The target was nuclear transport factor 2 from Sesamum, possibly one domain of it: MATAFPLPVTAAQVGTYFVGQYYQMLQNQPDFIHQFYSDASTMLRIDGNTRETATAMLQIHQLVMSLNYTGIEIKTAHSLESWNGGVLVMVSGSVHAKDFNGRKKFIETFFLAPQEKGYFVLNDIFHYVDEEQICSIQLPIYLRAISIPSSILRLQSRDKVDSFILILLENIIIFT

The starting design was a 64-residue minibinder: SEEEEAEEFLKEKFEESGVDVDFDNLTEESMEEAQQKLMKANYDKPGIFGFFPYFHLYYIRFKQ

A model of the two together, with the target as the first chain:
């Protein structure tokens, strides 16, 4: 019995549709967000100082209902075909919520796993990002290990630090 | 035909959930309505939204 969908679906088509529906629902109907997931799913949320993990639909629903987002803007969205027909989706944007002033920038990565008829979010990693946080975390560690003189860093901080950061970025996946 | 095969694939899912869809007269509005009905009928079921890219592609390809 041929029950497979006969039209080819690209990773880009799946990812674009998913991003639109997911964030529209997160903002307007968050009570339904758990329907993107399954009981095999894991959501990890990172907020600088804290890590939260939710597994399975009930915990994910409870976590999402606690967010209280009032505004969501998507800046970029990228999709990549992955292992076993899955789709990786990487999103950057910003959110506003009652709990804080202003907007917080985020990067969120989803792995959409295939299921009998469609896809579901198997893994979801969300983290708030700060423009200085990435540089601050890396520079102190590398400065100590490399023994770079302070006078060189201060005199050439724009040029040398930028070059050093580019070398680090080439060896570390950085979401923008 | 590809249209008939795609429609049969989609119809099977809606029938499983007891949602009646008029595939002959599908519009953006009736597609959105069908999606809402499927969401509500399957509130506690996993992965419902993973099906909708296929429904949306069918509409764009054959009905728009």
């Amino acid at each position: 019995m041929a029950t497979a969908f006969p039209l080819p679906v690209t990773a880009a088509q799946v990812g674009t549709y998913f991003v639109g529906q997911y964030y529209q629902m997160l903002q307007n109907q968050p009570d339904f967000i758990h329907q993107f997931y399954s009981d095999a799913s894991t959501m990890l949320r990172i907020d600088g100082n804290t890590r939260e993990t939710a597994t399975a639909m009930l915990q994910i629903h409870q976590l999402v209902m606690s967010l209280n987002y009032t505004g969501i803007e998507i800046k970029t969205a990228h999709s990549l075909e992955s292992w076993n027909g899955g789709v990786l989706v990487m999103v950057s944007g910003s959110v506003h919520a009652k709990d804080f002033n202003g907007r917080k920038k985020f990067i969120e990565t989803f792995f959409l796993a295939p299921q009998e008829k469609g896809y579901f979010v198997l893994n979801d990693i969300f983290h708030y990002v700060d423009e200085e946080q990435i540089c601050s975390i890396q520079l102190p560690i590398y400065l100590r290990a490399i023994s770079i003189p302070s006078s060189i860093l201060r005199l050439q901080s724009r040029d040398k630090v930028d070059s050093f950061i580019l070398i680090l970025l080439e060896n570390i996946i950085i979401f923008t | 035909s590809e249209e008939e095969e795609a429609e049969e694939f989609l119809k099977e899912k809606f029938e499983e959930s007891g949602v009646d869809v008029d595939f002959d007269n599908l519009t953006e509005e009736s597609m959105e309505e069908a999606q809402q009905k499927l969401m509500k009928a399957n509130y506690d079921k996993p992965g419902i939204f993973g099906f909708f890219p296929y429904f949306h592609l069918y509409y764009i390809r054959f009905k728009q």

The site took in the target's N-terminal loop (A4 to V9), a helical surface around Y17, the stretch from D31 to S38, and residues Q115 to F120. The binder's first and third helices lay against the N-terminal loop, with helix 3 also reaching target Y17. The end of helix 2 and the following loop ran along target D31 to S38, making several backbone hydrogen bonds.

All structures and outcomes here are model predictions, and none was tested in the lab. Each design was made from the best one so far, which I call the parent.

## Design 1: P53->L

Following P53->L, the target was predicted to be bound better than by the parent. This helix 3 proline had touched only target Y17, whereas leucine reached F5, V14, Y17 and Y119. Binder F49 also picked up contacts, although helix 1 lost a few. Leucine probably filled this hydrophobic patch more fully, and it generally suits a helix better than proline. The change was kept.

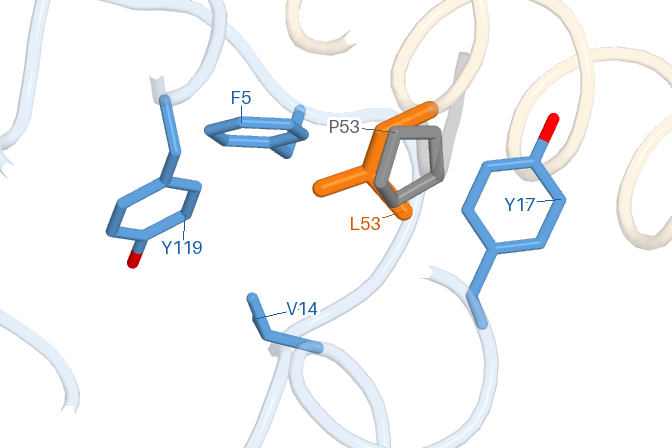
P53->L with target F5, V14, Y17 and Y119, showing the old side chain in gray, the new one in orange and target residues in blue. Only one of the repeated predictions is pictured each time, with dashes for its possible hydrogen bonds; the text counts only contacts that most of the models share.

## Design 2: E32->Q, H56->F

For the binder carrying E32->Q and H56->F, the modelled association was favored over the parent's. Position 32, in helix 2, had no lasting target contact in either form. In helix 3, F56 kept the histidine's contact with target Y17 and added L168. A less polar ring plausibly suited those neighbors, but the two changes were not separated. Both were carried forward.

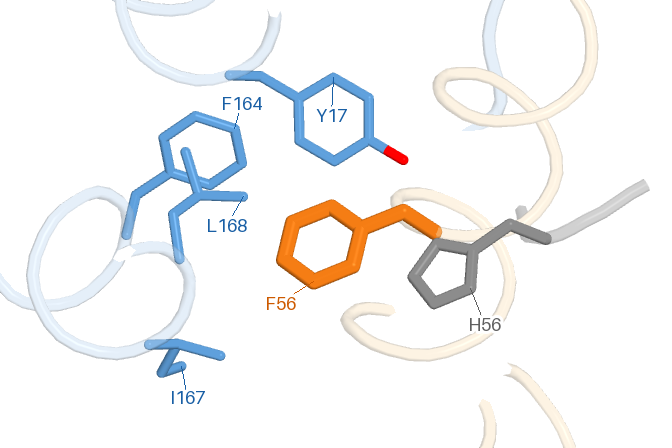
H56->F beside target Y17, F164, I167 and L168.

## Design 3: F9->Y, Q32->F, I60->L

After F9->Y, Q32->F and I60->L, predicted affinity was about level with the parent's. In helix 1, Y9 rested against target K117 as the phenylalanine had, and binder position 32 still found no steady partner. L60 only grazed target L7, where isoleucine had packed against it. Little moved at the interface, and the parent stayed.

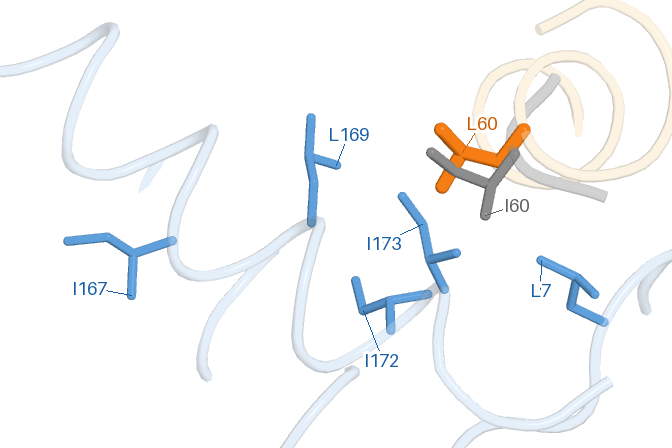
I60->L with target L7, I167, L169, I172 and I173.

## Design 4: G47->E

The affinity prediction for G47->E was a decline from the parent. This loop glycine made backbone hydrogen bonds with target Q35, Y37 and Q115. Glutamate kept the first two and added packing against S38, Q115 and F120, but lost the bond to Q115. In this background, the extra packing may not have paid for that loss or for crowding a charge into the interface. The change was dropped.

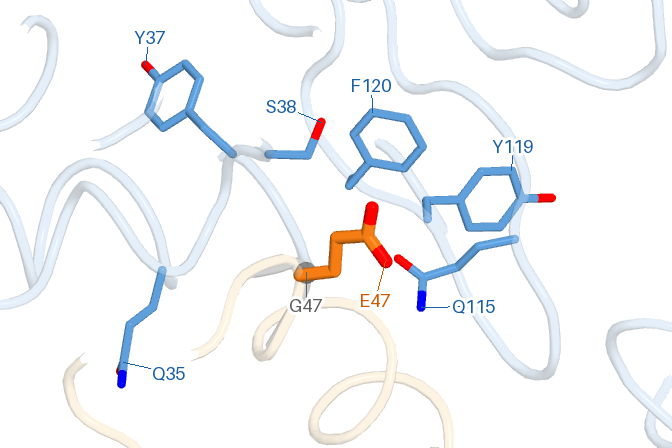
G47->E among target Q35, Y37, S38, Q115, Y119 and F120.

## Design 5: R61->V

Relative to the parent, R61->V weakened the predicted association. Near the end of helix 3, arginine had lain against target L7 and hydrogen-bonded to the backbone of P6. Valine kept only the L7 contact, and binder L53 lost touch with target F5. A short, branched side chain probably covered the N-terminal loop less well, so R61 stayed.

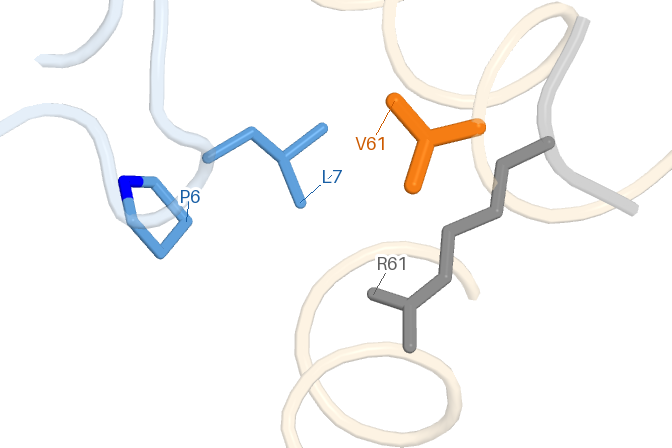
R61->V next to target P6 and L7.

## Design 6: F9->Y, G47->E, F49->Q

With F9->Y, G47->E and F49->Q together, the target was expected to be bound better than by the parent. Y9 added target E116 to its K117 contact, and this time E47 packed while keeping all three backbone partners. Early in helix 3, F49 had sat against target Y17, F18, F36 and Y119. Glutamine kept F36 and hydrogen-bonded to target Q35 through both backbone and side chain, while binder G50 lost its bond to Y119.

Since G47->E alone had hurt, its effect may have depended on its neighbor at 49, though no design isolated that. All three were kept.

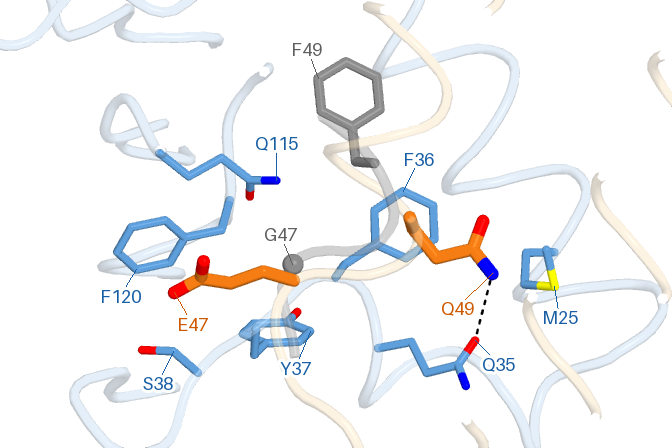
G47->E and F49->Q with target M25, Q35, F36, Y37, S38, Q115 and F120.

## Design 7: Y9->F, L53->F, F56->H

For the binder carrying Y9->F, L53->F and F56->H, the computed association was less favorable than the parent's. F9 lost target E116, while F53 and H56 touched the same residues as their predecessors, so the contacts explained little. Two of the changes undid parts of earlier gains, and the ring at 53 may have fitted less comfortably than leucine. None was kept.

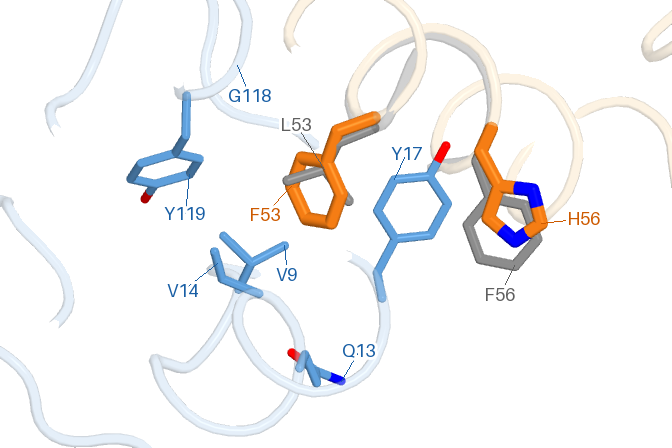
L53->F and F56->H near target V9, Q13, V14, Y17, G118 and Y119.

## Design 8: K45->R, P46->D, F62->W

After K45->R, P46->D and F62->W, the binder showed a large predicted loss in affinity. The model could not place it confidently, leaving no new contacts to interpret. In the parent, K45 had only brushed the target and F62 had no steady contact, but P46 had sat against target S38 and M57. Replacing that rigid loop residue with an acid was my main suspect, though any of the three could have contributed. The parent stood.

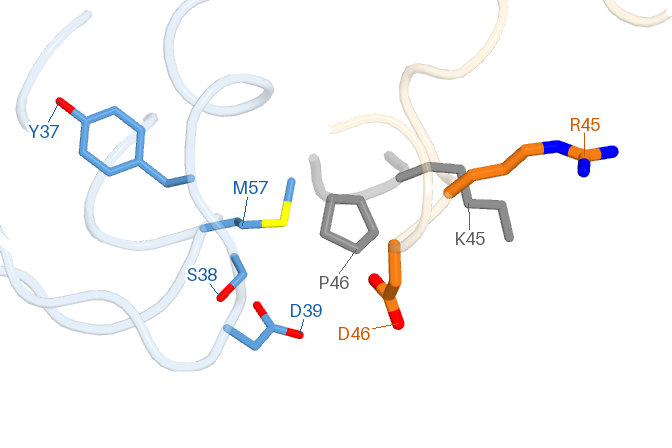
P46->D and K45->R with target Y37, S38, D39 and M57.

## Design 9: Y9->Q, Y43->R, F56->Y

The prediction for Y9->Q, Y43->R and F56->Y was a steep decline in affinity from the parent. Y43, just after helix 2, had hydrogen-bonded to target D31 and H61 and packed against D31, F32 and H34. Arginine formed a salt bridge with D31 but lost the H61 bond and the H34 packing. Q9 traded target E116 for F5, and Y56 stayed on Y17. The salt bridge was probably a poor substitute for the tyrosine's combined ring and hydroxyl. All three were discarded.

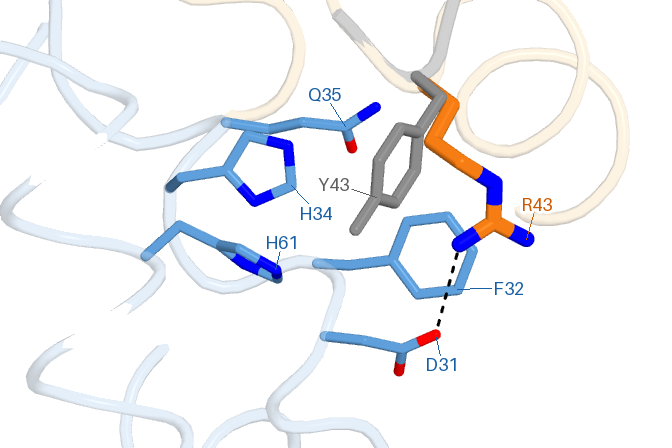
Y43->R facing target D31, F32, H34, Q35 and H61.

## Design 10: Q35->K, R61->V

Relative to the parent, Q35->K and R61->V weakened the modelled association. In helix 2, the binder's Q35 had scarcely reached target Y17, and lysine instead hydrogen-bonded to Q21. V61 touched target P8 rather than L7, and contacts along helix 3 were reshuffled. The result agreed with R61->V alone, leaving the lysine's own effect unclear. Neither was kept.

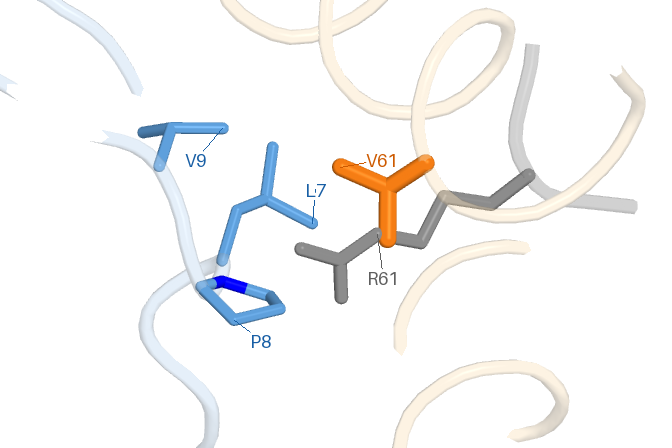
R61->V alongside target L7, P8 and V9.

## Design 11: I48->R, F51->M, L53->F

Following I48->R, F51->M and L53->F, the target was predicted to be bound far worse than by the parent. I48, at the start of helix 3, had packed against target Q35 and shared a backbone hydrogen bond with it. Neither R48 nor M51 held a steady contact, although F51 had been marginal anyway. F53 added target F18 and L112, but the binder shifted, and Y43, P46 and E47 each lost an interaction. The arginine or the bulkier ring may have pushed the loop out of register. The parent was retained.

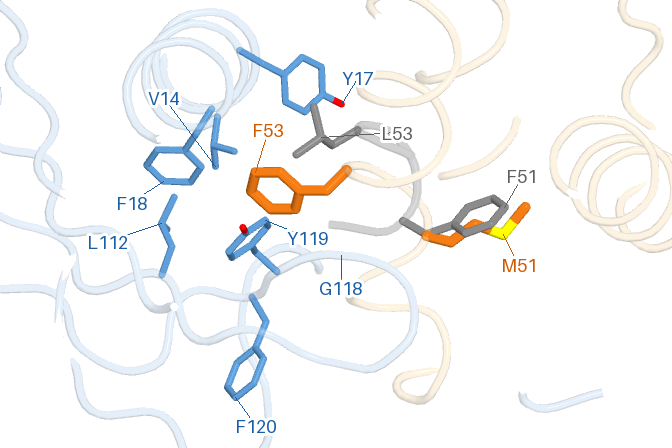
L53->F and F51->M with target V14, Y17, F18, L112, G118, Y119 and F120.

## Design 12: E28->L, L38->Y, E47->R

For the binder carrying E28->L, L38->Y and E47->R, the predicted association was favored over the parent's. Positions 28 and 38 had no steady target contact before or after. R47 reproduced the glutamate's backbone bonds and its packing on target S38, Q115 and F120, and binder I60 gained a contact with L7. These contacts did not really account for the gain, which might have come from removing two acidic residues or from better helix 2 stability. All three went forward.

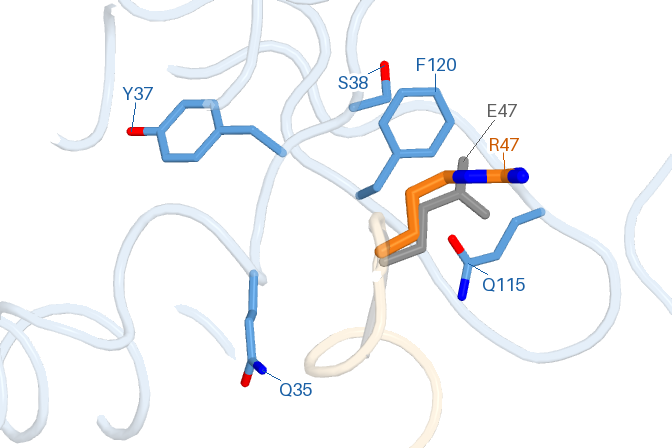
E47->R with target Q35, Y37, S38, Q115 and F120.

## Design 13: M39->W, Y43->F

After M39->W and Y43->F, predicted affinity fell far below the parent's. In helix 2, W39 kept the methionine's contacts with target M25, F32 and Q35. F43 kept the ring packing but, lacking a hydroxyl, lost the hydrogen bonds to target D31 and H61. Binder Q36 and R61 each lost a hydrogen bond too. This suggested that the hydroxyl mattered, although the tryptophan's bulk could have shared the blame. Both were rejected.

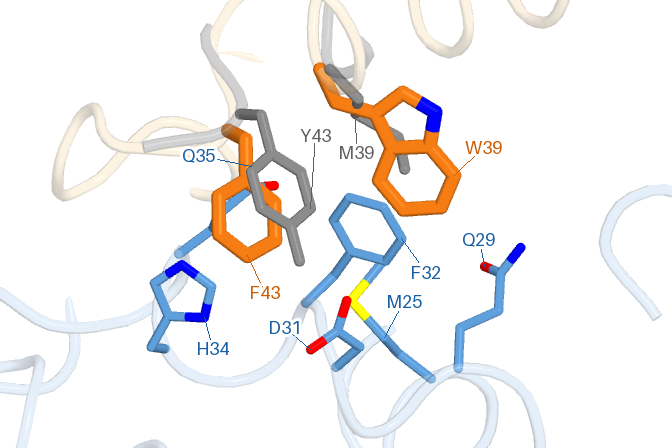
Y43->F and M39->W with target M25, Q29, D31, F32, H34 and Q35, the old binder overlaid on the new pose.

## Design 14: F51->L

The affinity prediction for F51->L showed no real departure from the parent. Both side chains only skimmed target Q115 and K117, so this helix 3 position apparently asked little of the ring. F51 stayed.

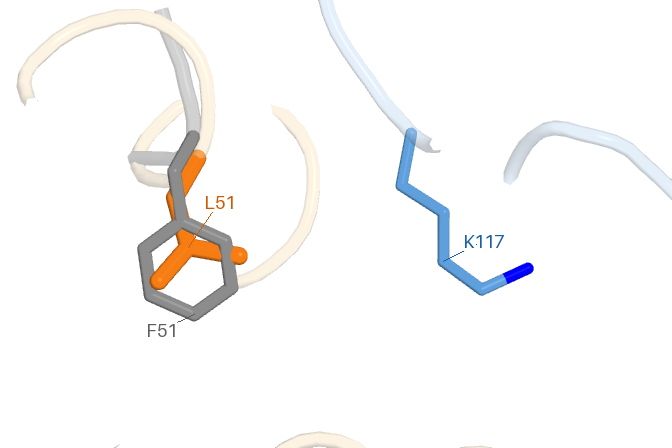
F51->L near target K117, with the old binder overlaid on the new pose.

## Design 15: R61->Y

Relative to the parent, R61->Y left the predicted association essentially unchanged. Tyrosine kept the packing on target L7 but lost the hydrogen bond to the P6 backbone, while binder L57 and I60 each lost a contact. Set beside the valine result, this suggested that side-chain reach mattered more than that bond. The parent stayed.

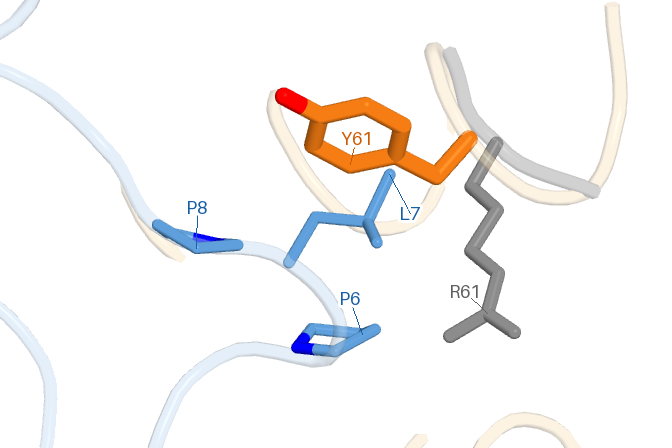
R61->Y against target P6, L7 and P8.

## Design 16: Y43->D, Q49->S, F52->L

Following Y43->D, Q49->S and F52->L, the target was expected to be bound far worse than by the parent. D43 lost the tyrosine's whole network and merely brushed target Q35. S49 gave up the bonds to target Q35, L52 lost a backbone bond to Y17, and the binder moved out of its previous pose. A short acid was probably ill suited to a position facing target D31, but three sets of contacts went at once. None of the changes was kept.

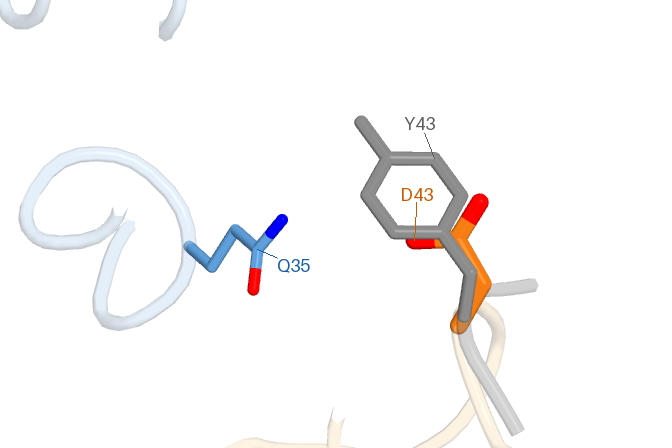
Y43->D near target Q35, with the old binder overlaid on the new pose.

## What the target wants

The best overall was design 12: SEEEEAEEYLKEKFEESGVDVDFDNLTLESMQEAQQKYMKANYDKPRIQGFFLYFFLYYIRFKQ

It carried F9->Y, E28->L, E32->Q, L38->Y, G47->R, F49->Q, P53->L and H56->F. Its predicted binding was far better than the starting design's, with a confidently modelled interface.

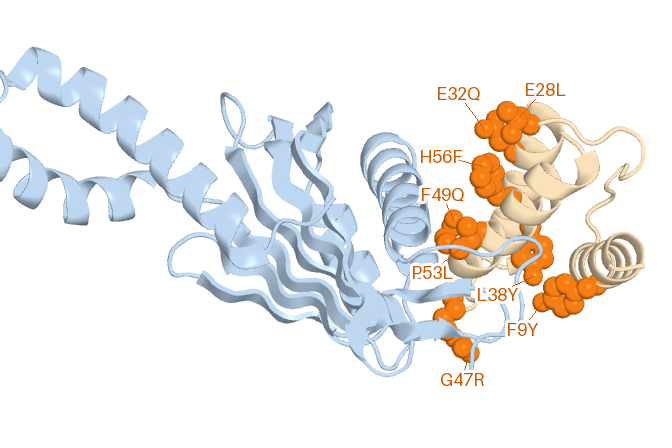
The final complex, with the target in pale blue, the binder in pale orange and side chains that differ from the start as orange spheres.

The predictions favored a binder that held its backbone against target Q35, Y37 and Q115 through residues 47 to 49. The best version had proline at 46, arginine at 47, isoleucine at 48 and a hydrogen-bonding glutamine at 49. Just before these, M39 covered target M25 and F32, and tyrosine at 43 supplied both a ring for F32 and H34 and a hydroxyl for D31 and H61. Every design that replaced Y43, P46 or I48 was predicted to bind far worse, though always with other changes present.

Along helix 3, the predictions favored hydrophobic cover for target F5, L7 and Y17 from L53, Y54, F56, L57 and I60. Leucine at 53 was the one gain shown by a single change, and both designs with phenylalanine there fared worse. Position 61 took arginine or tyrosine, and position 51 phenylalanine or leucine. The choices to avoid, on these predictions, were valine at 61, glutamate at 47 on its own, and added side-chain contacts that came at the cost of the loop's hydrogen bonds.